Interviewer: The target is bacterial 8-oxo-dGTP diphosphatase: MKEIVMSLKALHVVAGVLRRGEEILISKRLPGGPHGGFWEFPGGKVEQGEGEREALCRELMEELGIAVQVGPRWGEVTHAYPHATIRIVFYFCEITSGTPRPLGCEKVKWVRSENLHQYPMPEADSKIVDAMHSPQSS

The starting minibinder is: MKKEKIKRLEELKKELKALIPELSAPLEIYLLMEEILNEMIEEAKKNGGTGAAKYIEEFLKQQESIMQVFEKKMSILSELHEKVIDELDEVKKQ

Computed backbone of the complex, before any changes:
């Protein structure tokens, strides 16, 4: 029993920071799963044998129907949730084709970066929002 | 008055943002429990314990209907929170 629970998932996730002027794209998670109904930076799991940038392009096409050019790495966070430990690597992205559509999420929204804190986000994503508005932690 | 309306909407926005994780926590715990119990079902089936497996399956079915109510209520609160944000933006433009 405890060994089954203690073998928690370790997930390697990528997410895109997509900018339009001072706005950043966020997506609302589908209901029914962990953090259903929360907002997050769009992305998903890195599959076995897949590079981070490759995974991000695939995930953004699948979830939003957009093609992107993946830019500089912004940073990463690691967070332990009750059901999984998640490492999320964030990249700046530029849309090269398409308009974001909610194909694998409930909604998409462009939000001014200063207003991101108004939206409920998983703790990992919230850390990125905090870092965006605080050039020095502590 | 516009100032008072903004104050009330800001308070509601804050309260709804705080309430949404309160409804999410039971769903997260249920999902972990569901994962564990499904592993127990598979183990019971391998060992010929089909009665135990069926009992656990029925329990999960009952819990699923309860969790659907939580999901629906959280969806409603999430929509209300978004509408409050939108109304605040609109009032501030006026």
């Amino acid at each position: 029993m405890k060994e089954i629970v203690m073998s928690l998932k370790a997930l390697h996730v990528v997410a895109g920071v997509l900018r339009r002027g001072e706005e950043i794209l966020i997506s609302k998670r589908l209901p029914g799963g962990p953090h259903g109904g929360f907002w997050e930076f769009p992305g998903g799991k890195v599959e076995q044998g897949e590079g981070e940038r490759e995974a991000l392009c695939r995930e953004l096409m699948e979830e939003l129907g957009i093609a992107v050019q993946v830019g500089p790495r912004w940073g990463e966070v690691t967070h332990a949730y009750p059901h999984a430990t998640i490492r999320i690597v964030f990249y700046f992205c530029e849309i090269t084709s398409g308009t974001p559509r909610p194909l694998g999420c409930e909604k998409v929204k462009w939000v001014r970066s200063e207003n991101l804190h108004q939206y409920p986000m998983p703790e990992a994503d919230s850390k990125i929002v905090d870092a965006m508005h605080s050039p020095q932690s502590s | 008055m516009k100032k008072e309306k903004i104050k009330r909407l800001e308070e509601l926005k804050k309260e709804l943002k705080a309430l949404i994780p309160e409804l999410s926590a039971p769903l997260e715990i249920y999902l972990l429990m569901e994962e564990i119990l499904n592993e127990m079902i598979e183990e019971a089936k391998k060992n010929g314990g089909t009665g135990a497996a069926k009992y656990i399956e029925e329990f999960l079915k009952q819990q699923e209907s309860i969790m659907q109510v939580f999901e629906k209520k959280m969806s409603i609160l999430s929509e209300l929170h978004e509408k409050v944000i939108d109304e605040l933006d609109e009032v501030k433009k006026q």

Designer: Every structure and every statement about binding here comes from computation, not measurement.

Interviewer: The first mutant combines Glu79Arg and Ile85Glu. Binder Glu79 forms a salt bridge with target Lys107 but lies near target Glu106, while Ile85 packs against target Tyr119. What happens?

Designer: Predicted binding is much weaker, and no reliable pose emerges. Arginine may repel Lys107, and glutamate may spoil a hydrophobic contact, but their effects can't be separated. The starting design remains the reference.

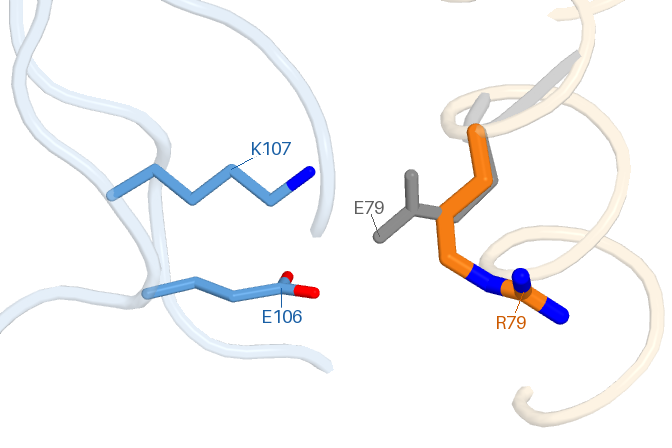
Glu79Arg near target Glu106 and Lys107, overlaid on the earlier design's pose, with the old side chain gray, the new one orange and target residues blue. In every panel, a dashed line is a polar contact in that particular model; the text goes by what most predictions agree on, which may be fewer bonds.

Interviewer: What about Lys17Asn with Ile36Leu? Lys17 hydrogen-bonds to the backbone of target His117 and rests against target Gln118 and Pro120. Ile36 has no consistent target contact.

Designer: This is a poorer predicted binder, with an uncertain placement. Asparagine is probably too short to replace lysine's contacts, though Ile36Leu could contribute.

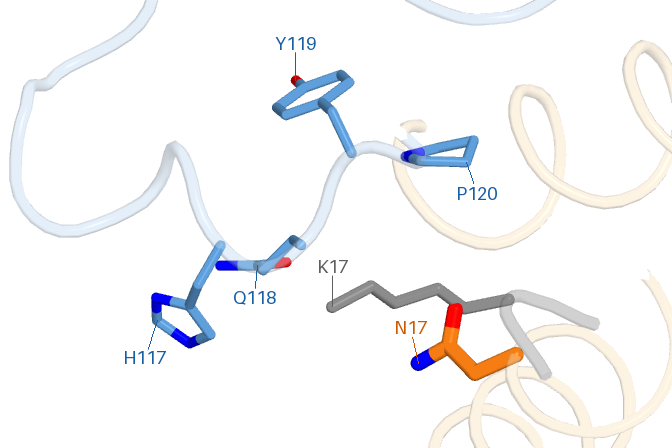
Lys17Asn beside target His117, Gln118 and Pro120.

Interviewer: And Ile85Tyr alone, replacing the side chain against target Tyr119?

Designer: It is predicted to bind far more weakly. Without a dependable pose I can only infer that this site suits a compact hydrophobic side chain better than a large ring with a polar tip.

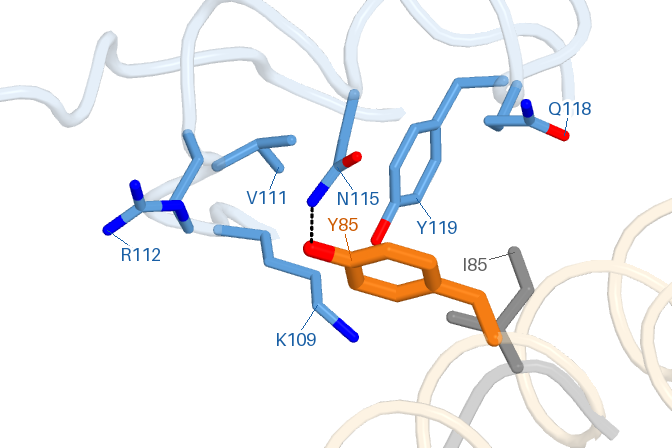
Ile85Tyr near target Gln118 and Tyr119.

Interviewer: Next come Glu39Trp and Ser78Glu. Glu39 only grazes target Ile4, and Ser78 hydrogen-bonds to target Lys28.

Designer: Predicted binding is much weaker, with no settled arrangement. Glutamate could in principle pair with the lysine, but may not fit where serine does. The bulky tryptophan is also a suspect.

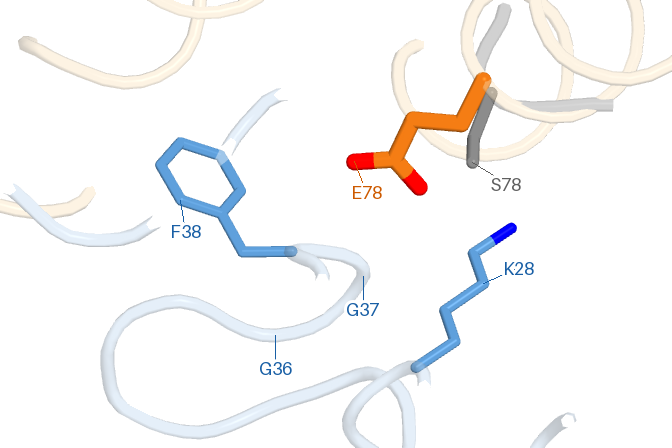
Ser78Glu near target Lys28, Gly36, Gly37 and Phe38.

Interviewer: How about Ser78Asp, at that same hydrogen bond, with Asp86Glu? Asp86 has a salt bridge to target Lys109.

Designer: That makes a far poorer predicted binder, again without a trustworthy pose. Position 78 may need something small and neutral, although neither acid is tested alone.

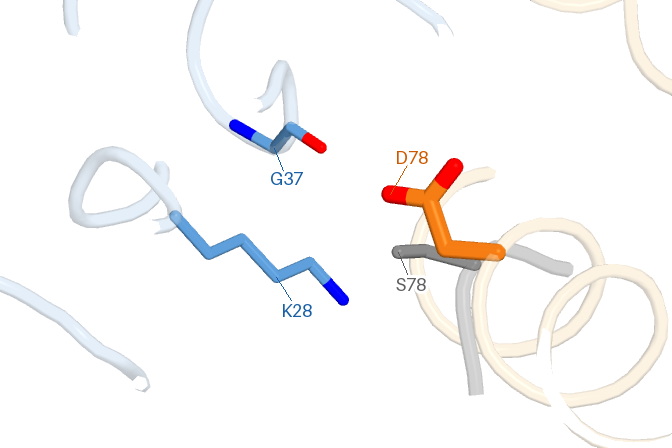
Ser78Asp beside target Lys28 and Gly37.

Interviewer: Now Glu15Ala with Glu82Asp. Glu15 makes no lasting target contact. Binder Glu82 forms salt bridges with target Lys28 and Lys107, and packs against Lys107 and target Trp39.

Designer: Predicted binding is stronger, and this mutant becomes the reference. Asp82 keeps both salt bridges, lies against Lys28 and hydrogen-bonds to Trp39. Binder Met74 now meets target Phe38, Ser78 meets target Gly37, and Asp89 pairs with target Lys109. The shorter acid may let the second helix sit closer. Ala15 stays off the interface, but could help by favoring a helix.

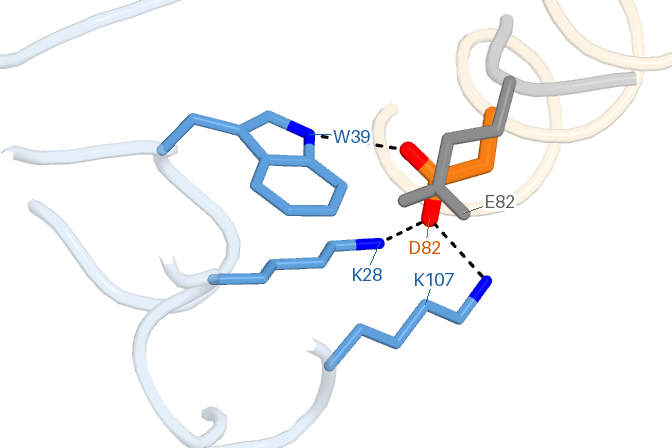
Glu82Asp among target Lys28, Trp39 and Lys107.

Interviewer: Does shortening another acid, Glu28Asp, matter? Binder Glu28 hydrogen-bonds to target His35 and touches target Pro34, Tyr81 and Pro82.

Designer: The mutant is predicted to bind more weakly. Asp28 contacts only target Pro82 and His83, apparently lacking the reach for His35. Binder Ser24 also loses its hydrogen bond to the Pro34 backbone, and Asp89 its salt bridge.

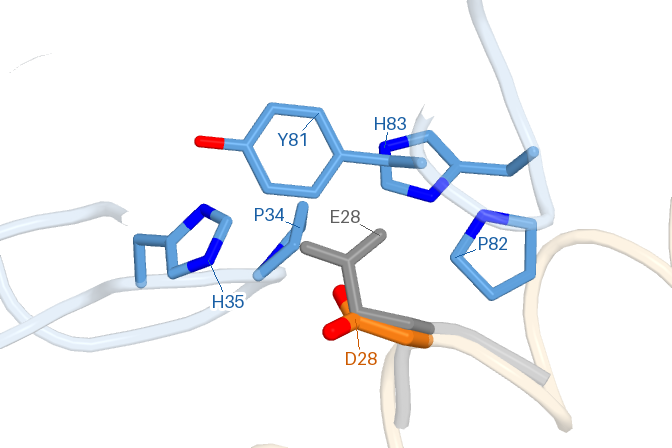
Glu28Asp near target Pro34, His35, Tyr81, Pro82 and His83.

Interviewer: Consider Asp82Glu with Asp86Glu. Asp82 engages target Lys28, Lys107 and Trp39, and Asp86 pairs with target Lys109.

Designer: Here predicted binding is weaker. Glu82 keeps its salt bridges but touches Trp39 without the hydrogen bond. Neither Glu86 nor Asp89 holds Lys109, and binder Lys13 stops packing on target Gln118. The charges are unchanged, so side-chain length likely matters at one or both sites.

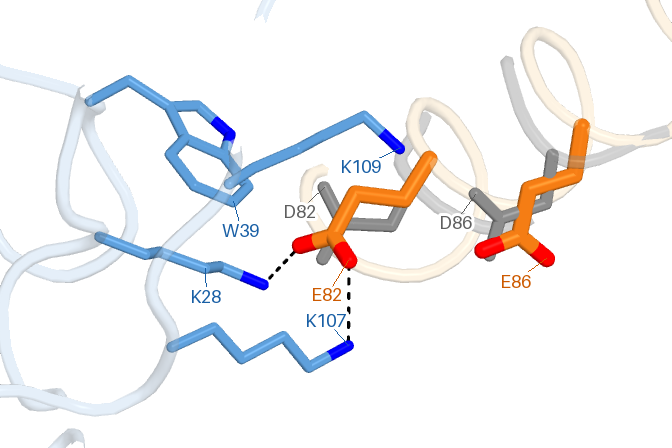
Asp82Glu and Asp86Glu with target Lys28, Trp39, Lys107 and Lys109.

Interviewer: What of Ile20Arg and Glu71Lys? Ile20 sits against target Phe38 and Pro120. Glu71 touches target Gly32 and hydrogen-bonds to the neighboring Gly33 backbone.

Designer: They give a much poorer predicted binder that can't be placed with confidence. Arginine would bring charge into a hydrophobic patch, and lysine can't accept a backbone hydrogen bond as glutamate can. Either could be responsible.

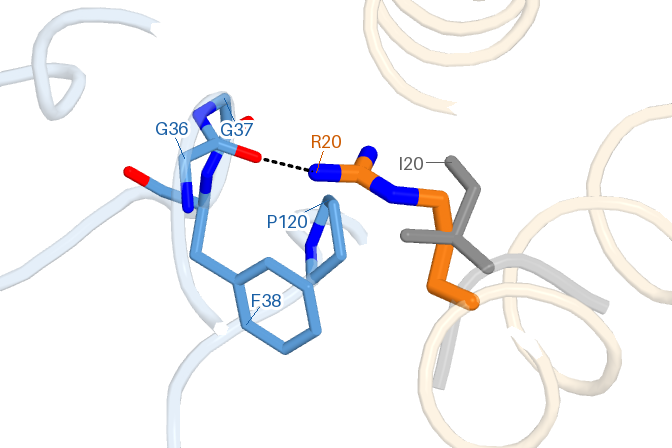
Ile20Arg near target Phe38 and Pro120.

Interviewer: Take Leu32Tyr with Glu79Pro. Leu32 contacts target Pro82. In this reference, Glu79 pairs with target Lys28 and Lys107, still close to target Glu106.

Designer: Predicted binding is far weaker. Tyr32 extends to target Leu8 and His83, and binder Glu35 gains a salt bridge with target Lys9, but Pro79 only brushes Lys28. Binder Lys17, Ser24 and Glu28 each lose a contact too. Proline removes the charge and probably distorts the helix, which could mask any benefit from tyrosine.

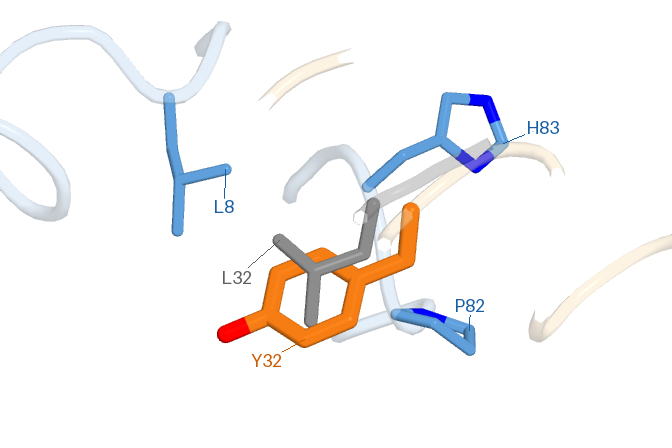
Leu32Tyr beside target Leu8, Pro82 and His83.

Interviewer: Then there is Pro21Tyr alone. Pro21, in the first helix, hardly reaches target Phe38.

Designer: This mutant is predicted to bind more tightly, so it takes over as the reference. Tyr21 packs against target Phe38, Pro120 and Met121 and hydrogen-bonds to the Met121 backbone, although Ser24 lets go of target Pro34. The ring seems to cover a hydrophobic surface that proline leaves open, and removing proline may also steady the helix.

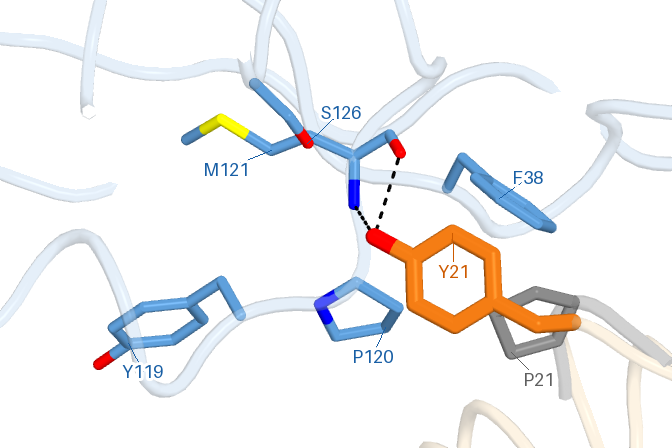
Pro21Tyr with target Phe38, Pro120 and Met121.

Interviewer: What about Glu79Tyr with Asp82Gln? Glu79 now pairs with target Lys107, near target Glu106, while Asp82 retains its bonds to target Lys28, Lys107 and Trp39.

Designer: It is a far poorer predicted binder. Tyr79 scarcely touches Lys28, and Gln82 hydrogen-bonds to Lys28 and rests on Lys107. Asp86 picks up Lys107 and Ser24 regains its bond, but Tyr21 loses target Met121 and Ser78 loses target Gly37. Neutral side chains likely serve this positive patch poorly.

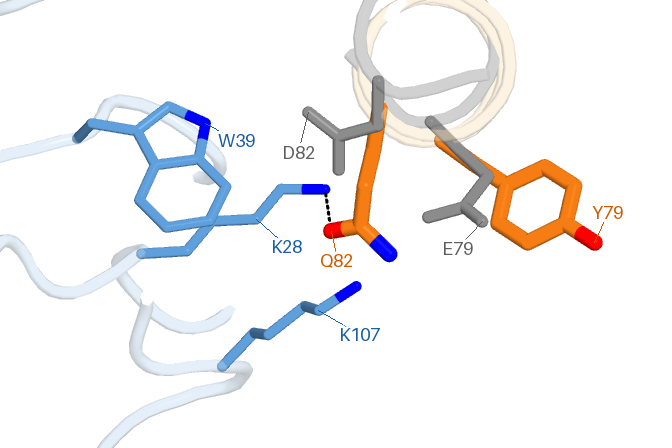
Asp82Gln and Glu79Tyr near target Lys28, Trp39 and Lys107.

Interviewer: And Glu28Asn with Ser78Asp? Binder Glu28 currently touches target Pro34 and Pro82. Ser78 hydrogen-bonds to target Lys28 and the Gly37 backbone, nestling against that glycine.

Designer: The pair is predicted to bind much more weakly, and no convincing pose results. That fits a tight space at 78, as with the earlier acids, but asparagine may also be too short at 28.

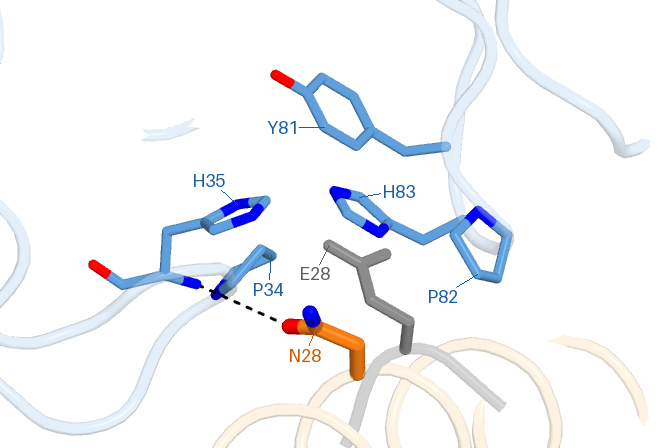
Glu28Asn near target Pro34, His35 and Pro82.

Interviewer: Suppose Glu28Arg alone replaces that glutamate against the two target prolines.

Designer: Predicted binding is weaker. Arg28 touches the same prolines, so the contacts don't explain the difference. Length alone evidently isn't enough.

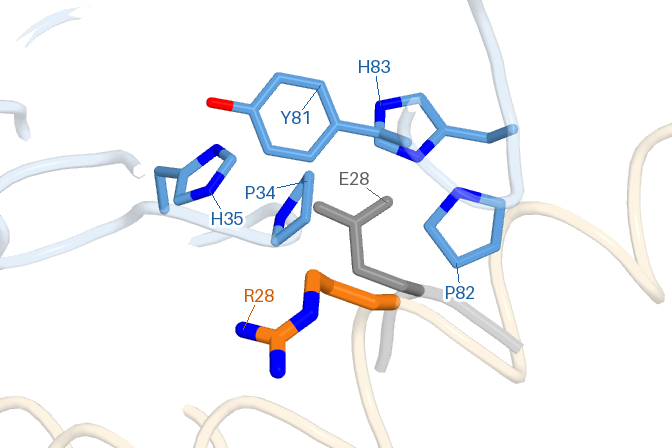
Glu28Arg near target Pro34 and Pro82.

Interviewer: How does Lys13Arg with Glu28His fare? Lys13 packs against target Gln118 and hydrogen-bonds to it, and Glu28 still touches target Pro34 and Pro82.

Designer: It is a better predicted binder and the new reference. Arg13 stays against Gln118, bonding to its backbone. His28 packs against target Pro34, His35, Tyr81 and Pro82 and hydrogen-bonds to His35, while Ser24 recovers its bond to Pro34. A flat, polar ring plausibly suits these ring-shaped neighbors, though Arg13 may share the credit.

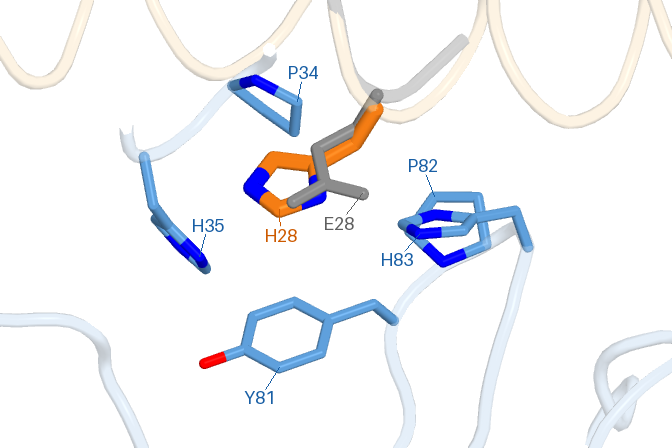
Glu28His among target Pro34, His35, Tyr81 and Pro82.

Interviewer: What does His28Asp do to those ring contacts and the bond to target His35?

Designer: The mutant is predicted to bind more weakly. Asp28 touches only target Pro82. Binder Ser24 and Leu27 lose their contacts with target Pro34, and Glu71 its bond to target Gly33. Histidine appears to hold that loop better than aspartate does.

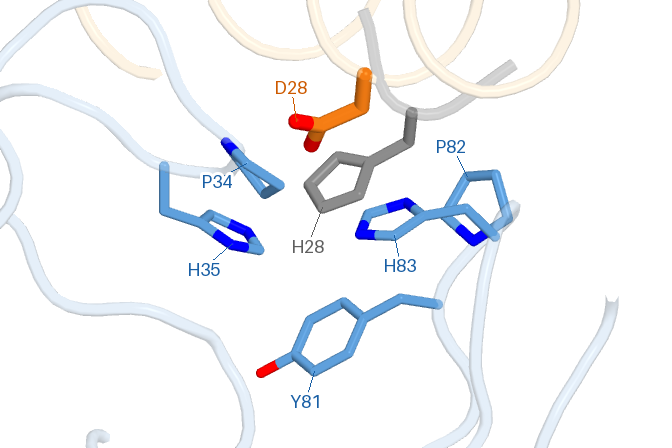
His28Asp near target Pro34, His35, Tyr81 and Pro82.

Interviewer: Which design is best overall?

Designer: The one carrying Lys13Arg, Glu15Ala, Pro21Tyr, Glu28His and Glu82Asp. Its predicted binding is much stronger than the starting design's, and its interface is modelled with confidence.

Its sequence is: MKKEKIKRLEELRKALKALIYELSAPLHIYLLMEEILNEMIEEAKKNGGTGAAKYIEEFLKQQESIMQVFEKKMSILSELHDKVIDELDEVKKQ

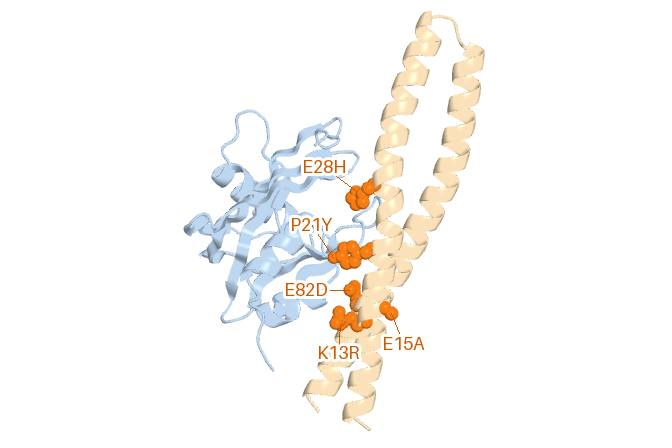
The final complex, with the target pale blue, the binder pale orange and side chains that differ from the start as orange spheres.

Interviewer: So what does this target want from a binder?

Designer: On the first helix, the predictions favor hydrophobic cover for target Phe38, Pro120 and Met121, supplied by Ile20 and Tyr21. That tyrosine is the only gain traced to a single substitution. They favor histidine at 28, between the target loops bearing Pro34 and Pro82, and retain long basic side chains at 13 and 17, which reach the backbone of target Gln118 and His117.

On the second helix, they favor acids facing target Lys28, Lys107 and Lys109: glutamate at 79 and aspartate at 82 and 86, supported by Asp89. Glu71 bonds to the target's Gly33 backbone, small Ser78 fits against target Gly37, and Ile85 meets target Tyr119.

Single substitutions argue against aspartate or arginine at 28 and tyrosine at 85. Paired ones suggest, less certainly, avoiding charge at 20, 78 and 85, a shorter side chain at 17, lysine at 71, proline within the second helix, and removing or lengthening the acids that face the lysines.